The target is a CopY family transcriptional regulator from Acidobacteriota, or possibly one domain of it: MIRFLKNSIARPSQVAPQLTLGRLEFDLMQILWSRGESNVRDVVQQLKRPLAYTTVMTTLDRLHKKGLLNRRMPDRAFLYSARLSSQEWGRQRAENMLVAFLAGSHPSRELLLSSFLDAVGEHDAVLLDELEKKIRRKRRELLRRGRS

The starting design is an 88-residue minibinder: DERRRRRRERREAIRDLFLIFALIALIFPRSGRRRRDRRRRRRFRALLEALARKAARLAEEDPDDPEVEELFFPFFQVFYSLFSSDYQ

Structure prediction before any mutation:
Amino acid sequence: MIRFLKNSIARPSQVAPQLTLGRLEFDLMQILWSRGESNVRDVVQQLKRPLAYTTVMTTLDRLHKKGLLNRRMPDRAFLYSARLSSQEWGRQRAENMLVAFLAGSHPSRELLLSSFLDAVGEHDAVLLDELEKKIRRKRRELLRRGRS
Amino acid sequence: DERRRRRRERREAIRDLFLIFALIALIFPRSGRRRRDRRRRRRFRALLEALARKAARLAEEDPDDPEVEELFFPFFQVFYSLFSSDYQ
Repeated sequence: MIRFLKNSIARPSQVAPQLTLGRLEFDLMQILWSRGESNVRDVVQQLKRPLAYTTVMTTLDRLHKKGLLNRRMPDRAFLYSARLSSQEWGRQRAENMLVAFLAGSHPSRELLLSSFLDAVGEHDAVLLDELEKKIRRKRRELLRRGRS
Repeated sequence: DERRRRRRERREAIRDLFLIFALIALIFPRSGRRRRDRRRRRRFRALLEALARKAARLAEEDPDDPEVEELFFPFFQVFYSLFSSDYQ
């Protein structure tokens, strides 16, 4: 949250992507993550349900406007590719949700955190040491930005 | 009423499971060539999968609640995205 709030709104091509995905949007992202760069017709052919070409085209254009796709036109048709890998998108989406949780007031925050640490300890005690290191690093980053 | 209270409690449980899921997903490395790293990733995948199954069972208790679907869907999207290479 703090890092996100301190960033100014930049030009659209330099703004952080909008990470939320509806059902069709996610289906299209999965096709692009699997096949790589594709035109609209290729994506329509890969869908397992019959959708109009224009519906897929509009949705791909929306994903591009969200900052999730690159688009180029080397010839007479647009080619779309995912800007983030599947794993990069997933990690950023999870961080996005965690930041929203940390910014809000959550009545059971201590209980939730305690349950998380218990689960980690039960599955990988060495990981607790790694977690401590990551927390310390993050706290140093936040202090350098003048807020804690 | 009782129905409204049960829905609220279910939504909170799913949200808590997803927050735990997100914490685990963010702090664990996804790649590594060492045997220890591969074993750890397998254990974490199993834990994340168990959390996803628990969230799915809660969602199935009231499939008509649109707010449960809104909470649950990003959960599965993140899970699939992180482990999509396991389905290749």

The site is mostly helical. Binder helix 1 lies against a largely hydrophobic target surface that includes M97, L98, F101, L112 and F116. Helix 2 reaches target H123, D124 and L127, while helix 3 runs from the target's L21–G22 loop past F26 to W89. All structures and outcomes here reflect how a predictive model sees the interface, and none comes from an experiment.

Mutations are always in the binder. Each candidate is built on and compared with the reference, the best design up to that point.

## Candidate 1

E69R is predicted to be neutral, and the reference stays. The helix 3 glutamate forms a salt bridge with target R23, whereas arginine finds no stable partner. Binder R40 also loses its bridge to target E130, so neither pairing seems essential.

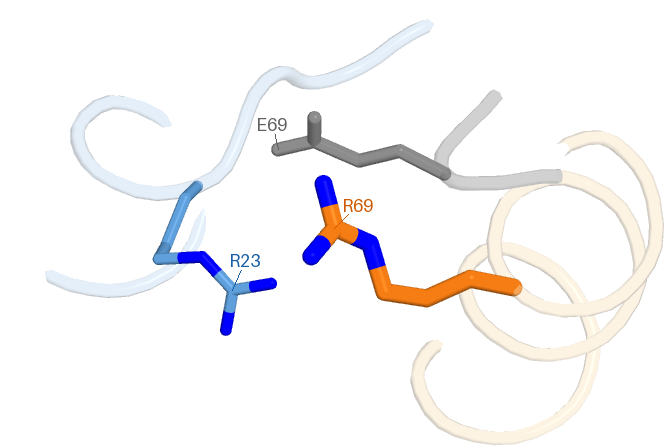
E69R beside target R23, with the old side chain in gray, the new one in orange and the target in blue. Each close-up shows one of several predicted models, with close polar atoms joined by dashes; the description keeps to bonds found in a majority of the models.

## Candidate 2

F18S/L19W/Q77K/S85V is strongly disfavored by the calculation, which yields no reliable binding mode. In the reference, binder F18 rests on target M97, L19 on target F101 and L112, and Q77 hydrogen-bonds to the backbone of target L21. Binder S85 only grazes target Q87. No single mutation can be blamed.

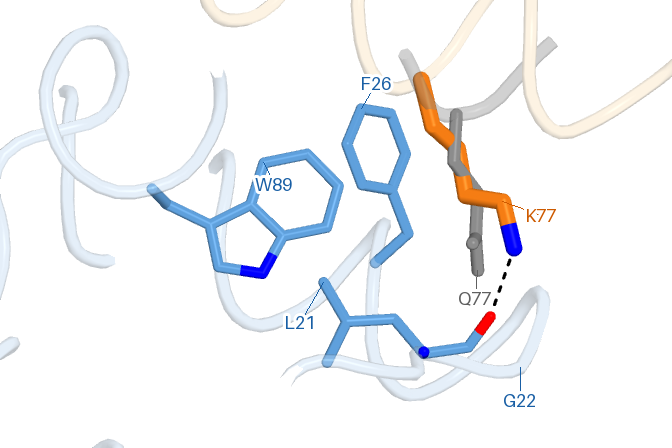
Q77K with target L21, G22, F26 and W89.

## Candidate 3

With A25R/L26N/E69G/Q77Y, predicted affinity decreases sharply, and the binder cannot be placed with confidence. Asparagine puts a polar group where binder L26 lies against target R91, A94, E95 and L98. Tyrosine removes the Q77 amide, and arginine at 25 brings positive charge near target R91. Any of these could contribute.

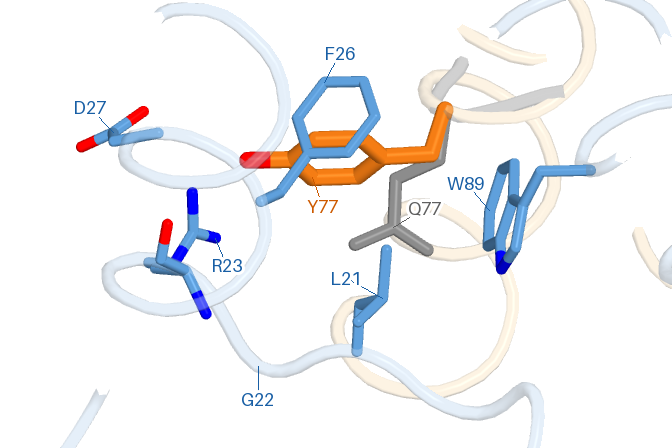
Q77Y, overlaid on the reference pose, with target L21, G22, R23, F26 and W89.

## Candidate 4

S81Y is computed to be highly unfavorable and leaves no dependable pose. The helix 3 serine sits against target W89, with a backbone hydrogen bond to target S86. An aromatic ring probably does not fit there.

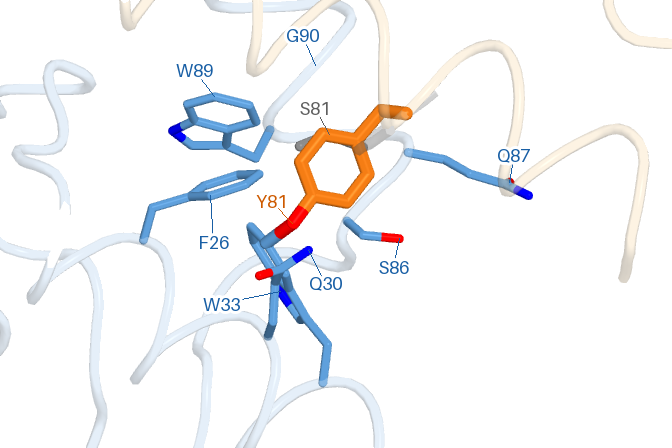
S81Y among target F26, W33, S86 and W89.

## Candidate 5

S81T leaves predicted affinity essentially unchanged and is not kept. Threonine touches target F26, W33, S86 and W89, but the backbone hydrogen bond to S86 disappears. The gain and loss may cancel.

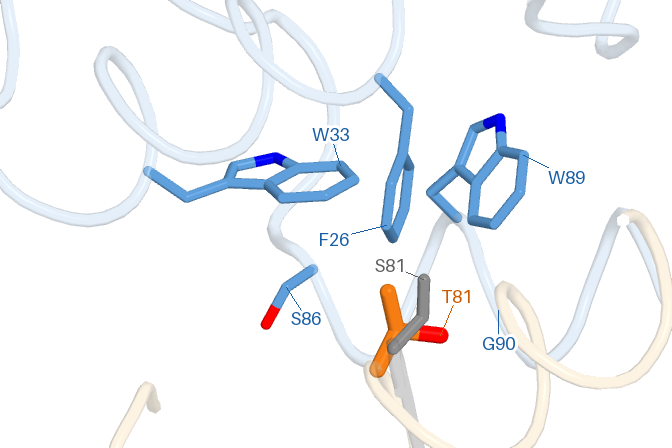
S81T with target F26, W33, S86 and W89.

## Candidate 6

The predicted effect of F18I/L19A/F28Y/F44L is negligible, so the reference stands. The smaller side chains keep their target partners: M97 for position 18, F101 and L112 for 19, and L127 for 44. Binder Y28 loses contact with target L127 but retains the backbone hydrogen bond to target R91. These positions appear to tolerate some variation.

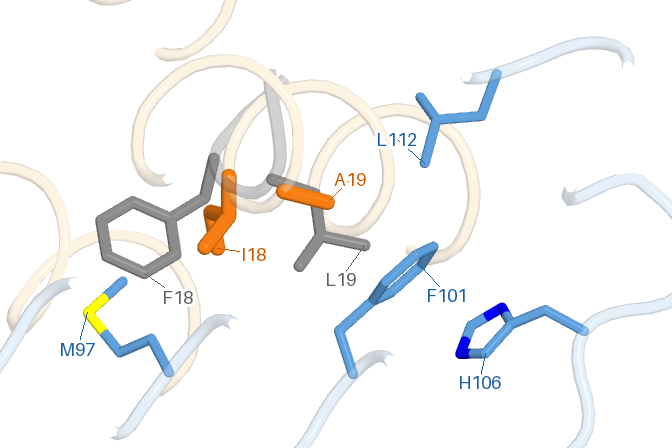
L19A and F18I with target M97, F101, H106 and L112.

## Candidate 7

S81A is favored by the calculation and becomes the reference. Alanine keeps the contact with target W89 and the backbone hydrogen bond to target S86, while adding packing against target W33 and S86. A methyl group plausibly suits this tight aromatic niche, and unlike threonine it preserves the hydrogen bond.

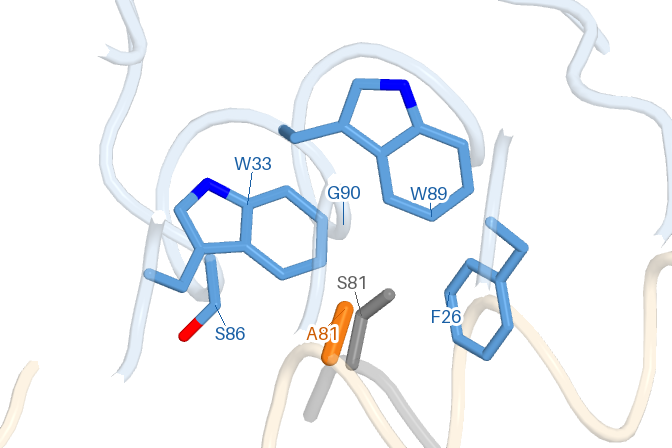
S81A with target F26, W33, S86 and W89.

## Candidate 8

V78F is predicted to be severely deleterious, with no credible pose. Valine on helix 3 nestles against target G90 and R93. Because glycine lets the two helices approach closely, there is probably no room for a phenyl ring.

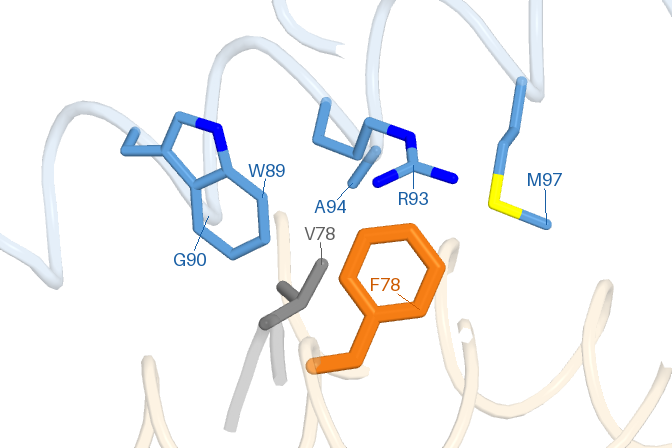
V78F facing target W89, G90, R93 and A94.

## Candidate 9

With D16I/F18T/I20T/L23I, predicted affinity increases, and all these helix 1 mutations are carried forward. Isoleucine replaces a charged aspartate against target L112, a more natural match for leucine. Binder T18 still meets target M97, and I23 still meets target L98 and F116. Binder T20 keeps target F116 but gives up L112 and S115. Elsewhere, binder E69 regains its salt bridge to target R23. The credit belongs to the set as a whole.

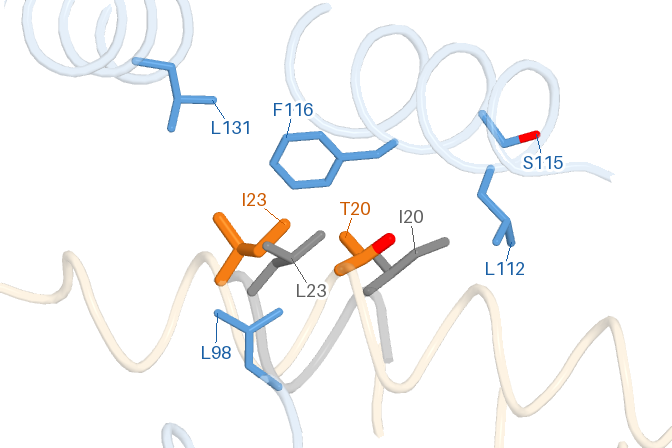
L23I and I20T with target L98, L112, S115 and F116.

## Candidate 10

R15I/F73M/V78A/S84E is computed to be unfavorable and is dropped. Binder I15 gains packing against target F101 and H106. On helix 3, however, M73 loses target G22, A78 loses target G90, and E84 lacks the serine's hydrogen bond to target S86. Together these losses may outweigh the gain.

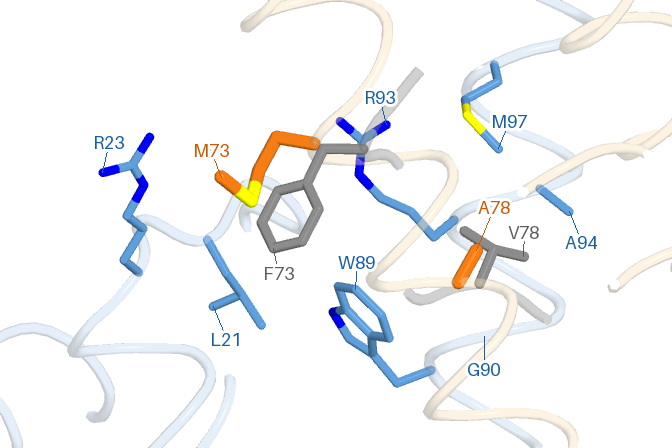
V78A and F73M with target L21, R23, W89, G90 and R93.

## Candidate 11

The predicted effect of Q77S is negative. Serine still touches target F26 and W89, but glutamine's hydrogen bond to the backbone of target L21 is gone. The shorter side chain presumably cannot reach the loop.

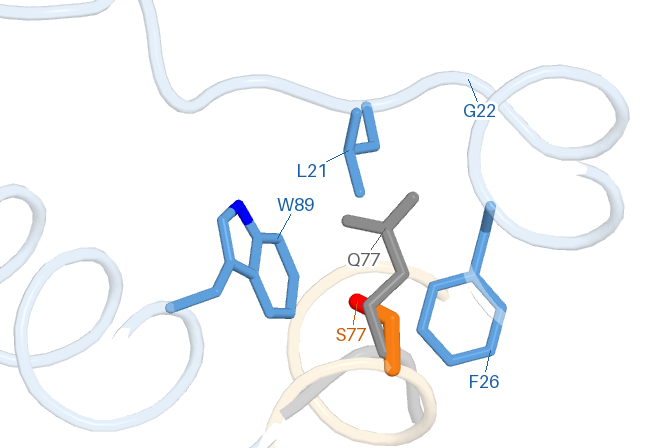
Q77S with target L21, G22, F26 and W89.

## Candidate 12

A22F is predicted to be beneficial and joins the reference. The helix 1 alanine touches target L98, whereas phenylalanine spreads over target A94 and M97, probably covering more hydrophobic surface. Nearby, binder R15 now packs against target F101, L19 reaches target L98, and T20 hydrogen-bonds to target S115. Binder R30 also moves away from the like-charged target R91. Against these changes, binder I27 loses target L131 and S84 loses its hydrogen bond to target S86.

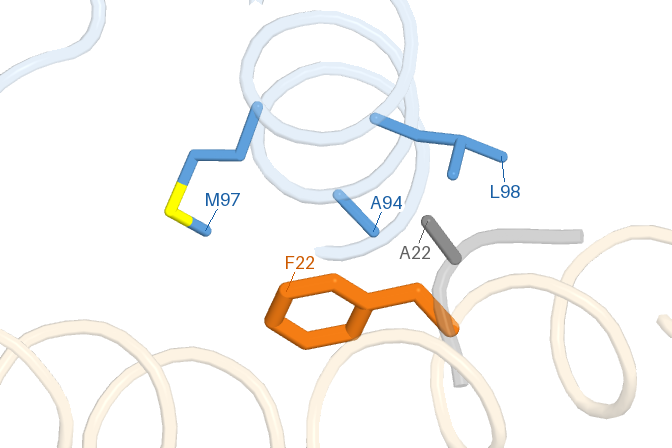
A22F with target A94, M97 and L98.

## Candidate 13

Q77M is disfavored by the calculation. Methionine lies against target L21, F26 and W89 but cannot donate a hydrogen bond to the L21 backbone. Binder F73 also loses target G22. Since serine forfeits the same bond, that polar link seems to matter more than extra packing.

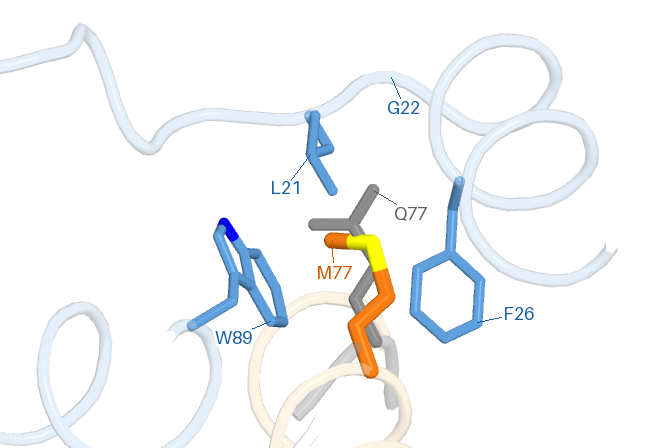
Q77M with target L21, G22, F26 and W89.

## Candidate 14

For F76Y, the predicted effect is neutral, and the reference is retained. This helix 3 phenylalanine has no consistent target contact, and tyrosine merely brushes target F26, as fits a peripheral position.

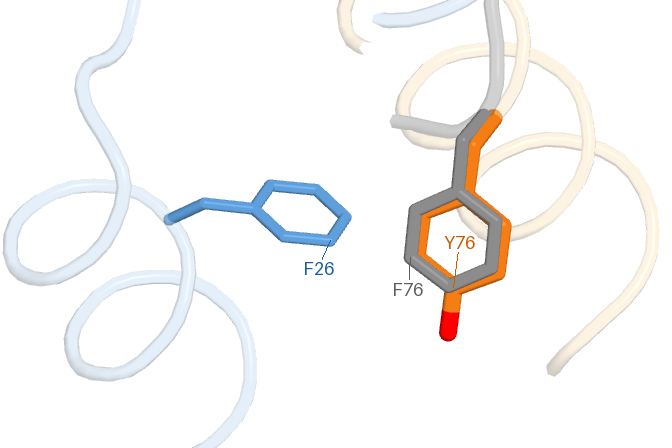
F76Y near target F26.

## Candidate 15

F73M causes a large decrease in predicted affinity. Phenylalanine lies against target G22 and R23, while methionine only skims target T20 and R23. Other contacts go too, including the backbone hydrogen bond from binder A25 to target R91. A flat ring probably fits over the glycine better than a flexible chain. Candidate 10 also carries this mutation and suffers less, though in a different sequence background.

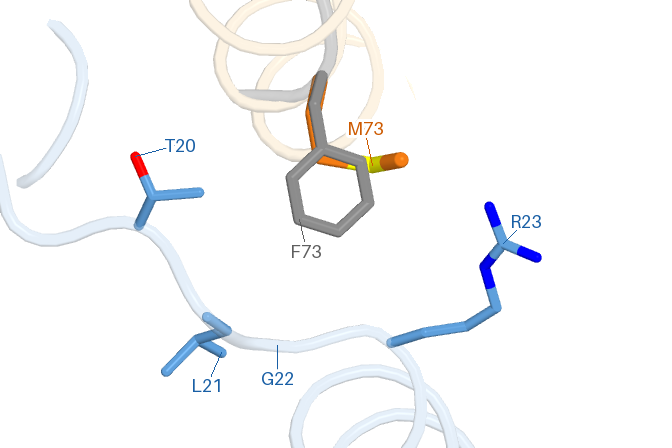
F73M with target T20, L21, G22 and R23.

## Candidate 16

L26R is computed to be strongly unfavorable. Arginine gains a salt bridge to target E95 and touches target L98, but loses leucine's packing and backbone hydrogen bond with target R91. Binder A25 also loses its bond to R91, and binder T20 its bond to target S115. The new positive charge may displace R91 and unsettle helix 1.

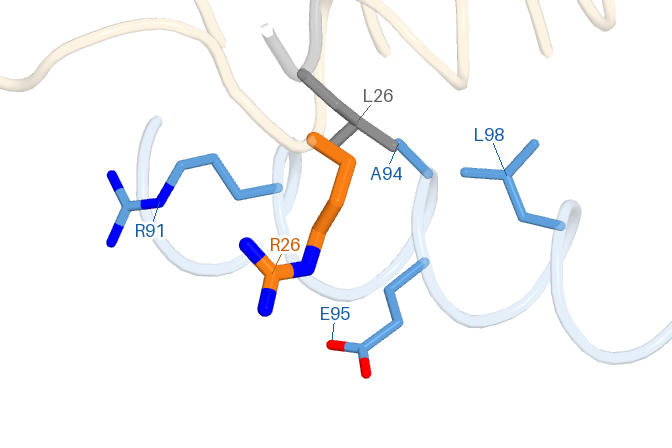
L26R with target R91, A94, E95 and L98.

## Candidate 17

Predicted affinity decreases with L47Y, which is not kept. Leucine and tyrosine both rest on target A119 and H123, so the helix 2 contacts do not explain the result. Farther away, binder V78 loses target W89 and binder S85 loses its hydrogen bond to target Q87.

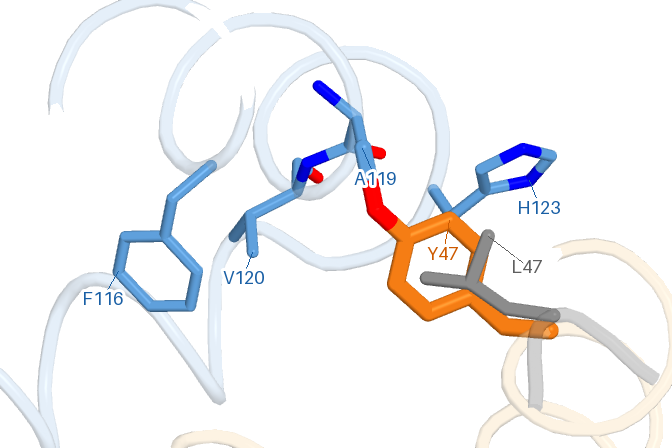
L47Y with target F116, A119, V120 and H123.

## The resulting design

The best design is candidate 12, which carries D16I/F18T/I20T/A22F/L23I/S81A. It is strongly favored over the start by the calculation, and its interface is predicted with confidence.

Its sequence is: DERRRRRRERREAIRILTLTFFIIALIFPRSGRRRRDRRRRRRFRALLEALARKAARLAEEDPDDPEVEELFFPFFQVFYALFSSDYQ

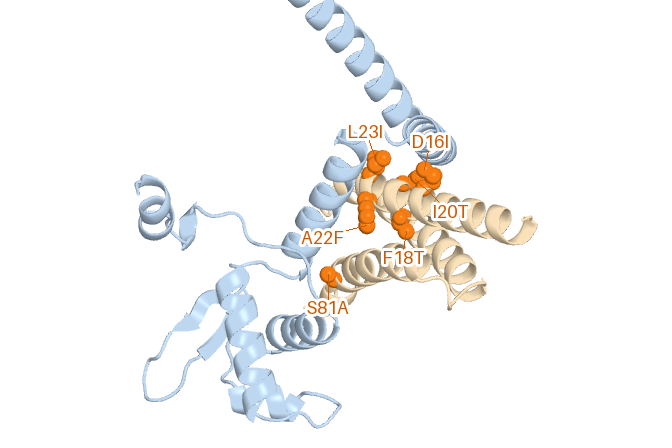
The whole complex, with the target in pale blue, the binder in pale orange and side chains that differ from the start as orange spheres.

## What the predictions favor

On binder helix 1, the predictions favor a largely hydrophobic face. I16, L19, I23, I24 and I27 cover the target surface formed by L98, F101, L111, L112 and F116, and an aromatic ring at 22 suits target A94 and M97. Leucine at 26 accompanies the backbone hydrogen bonds to target R91. On helix 2, leucine is preferred to tyrosine at 47, opposite target A119 and H123.

Helix 3 calls for a precise fit: phenylalanine at 73 over target G22 and R23, glutamine at 77 to reach the target L21 backbone, a compact valine at 78 against target G90, and alanine at 81 beside target W33 and W89. Binder positions 69 and 76 look more forgiving, as do 18, 19, 28 and 44, although these last were varied only in combinations.

The predictions argue against aromatic bulk at 78 or 81, methionine at 73, giving up the hydrogen bond at 77, and arginine at 26, even though it forms a salt bridge.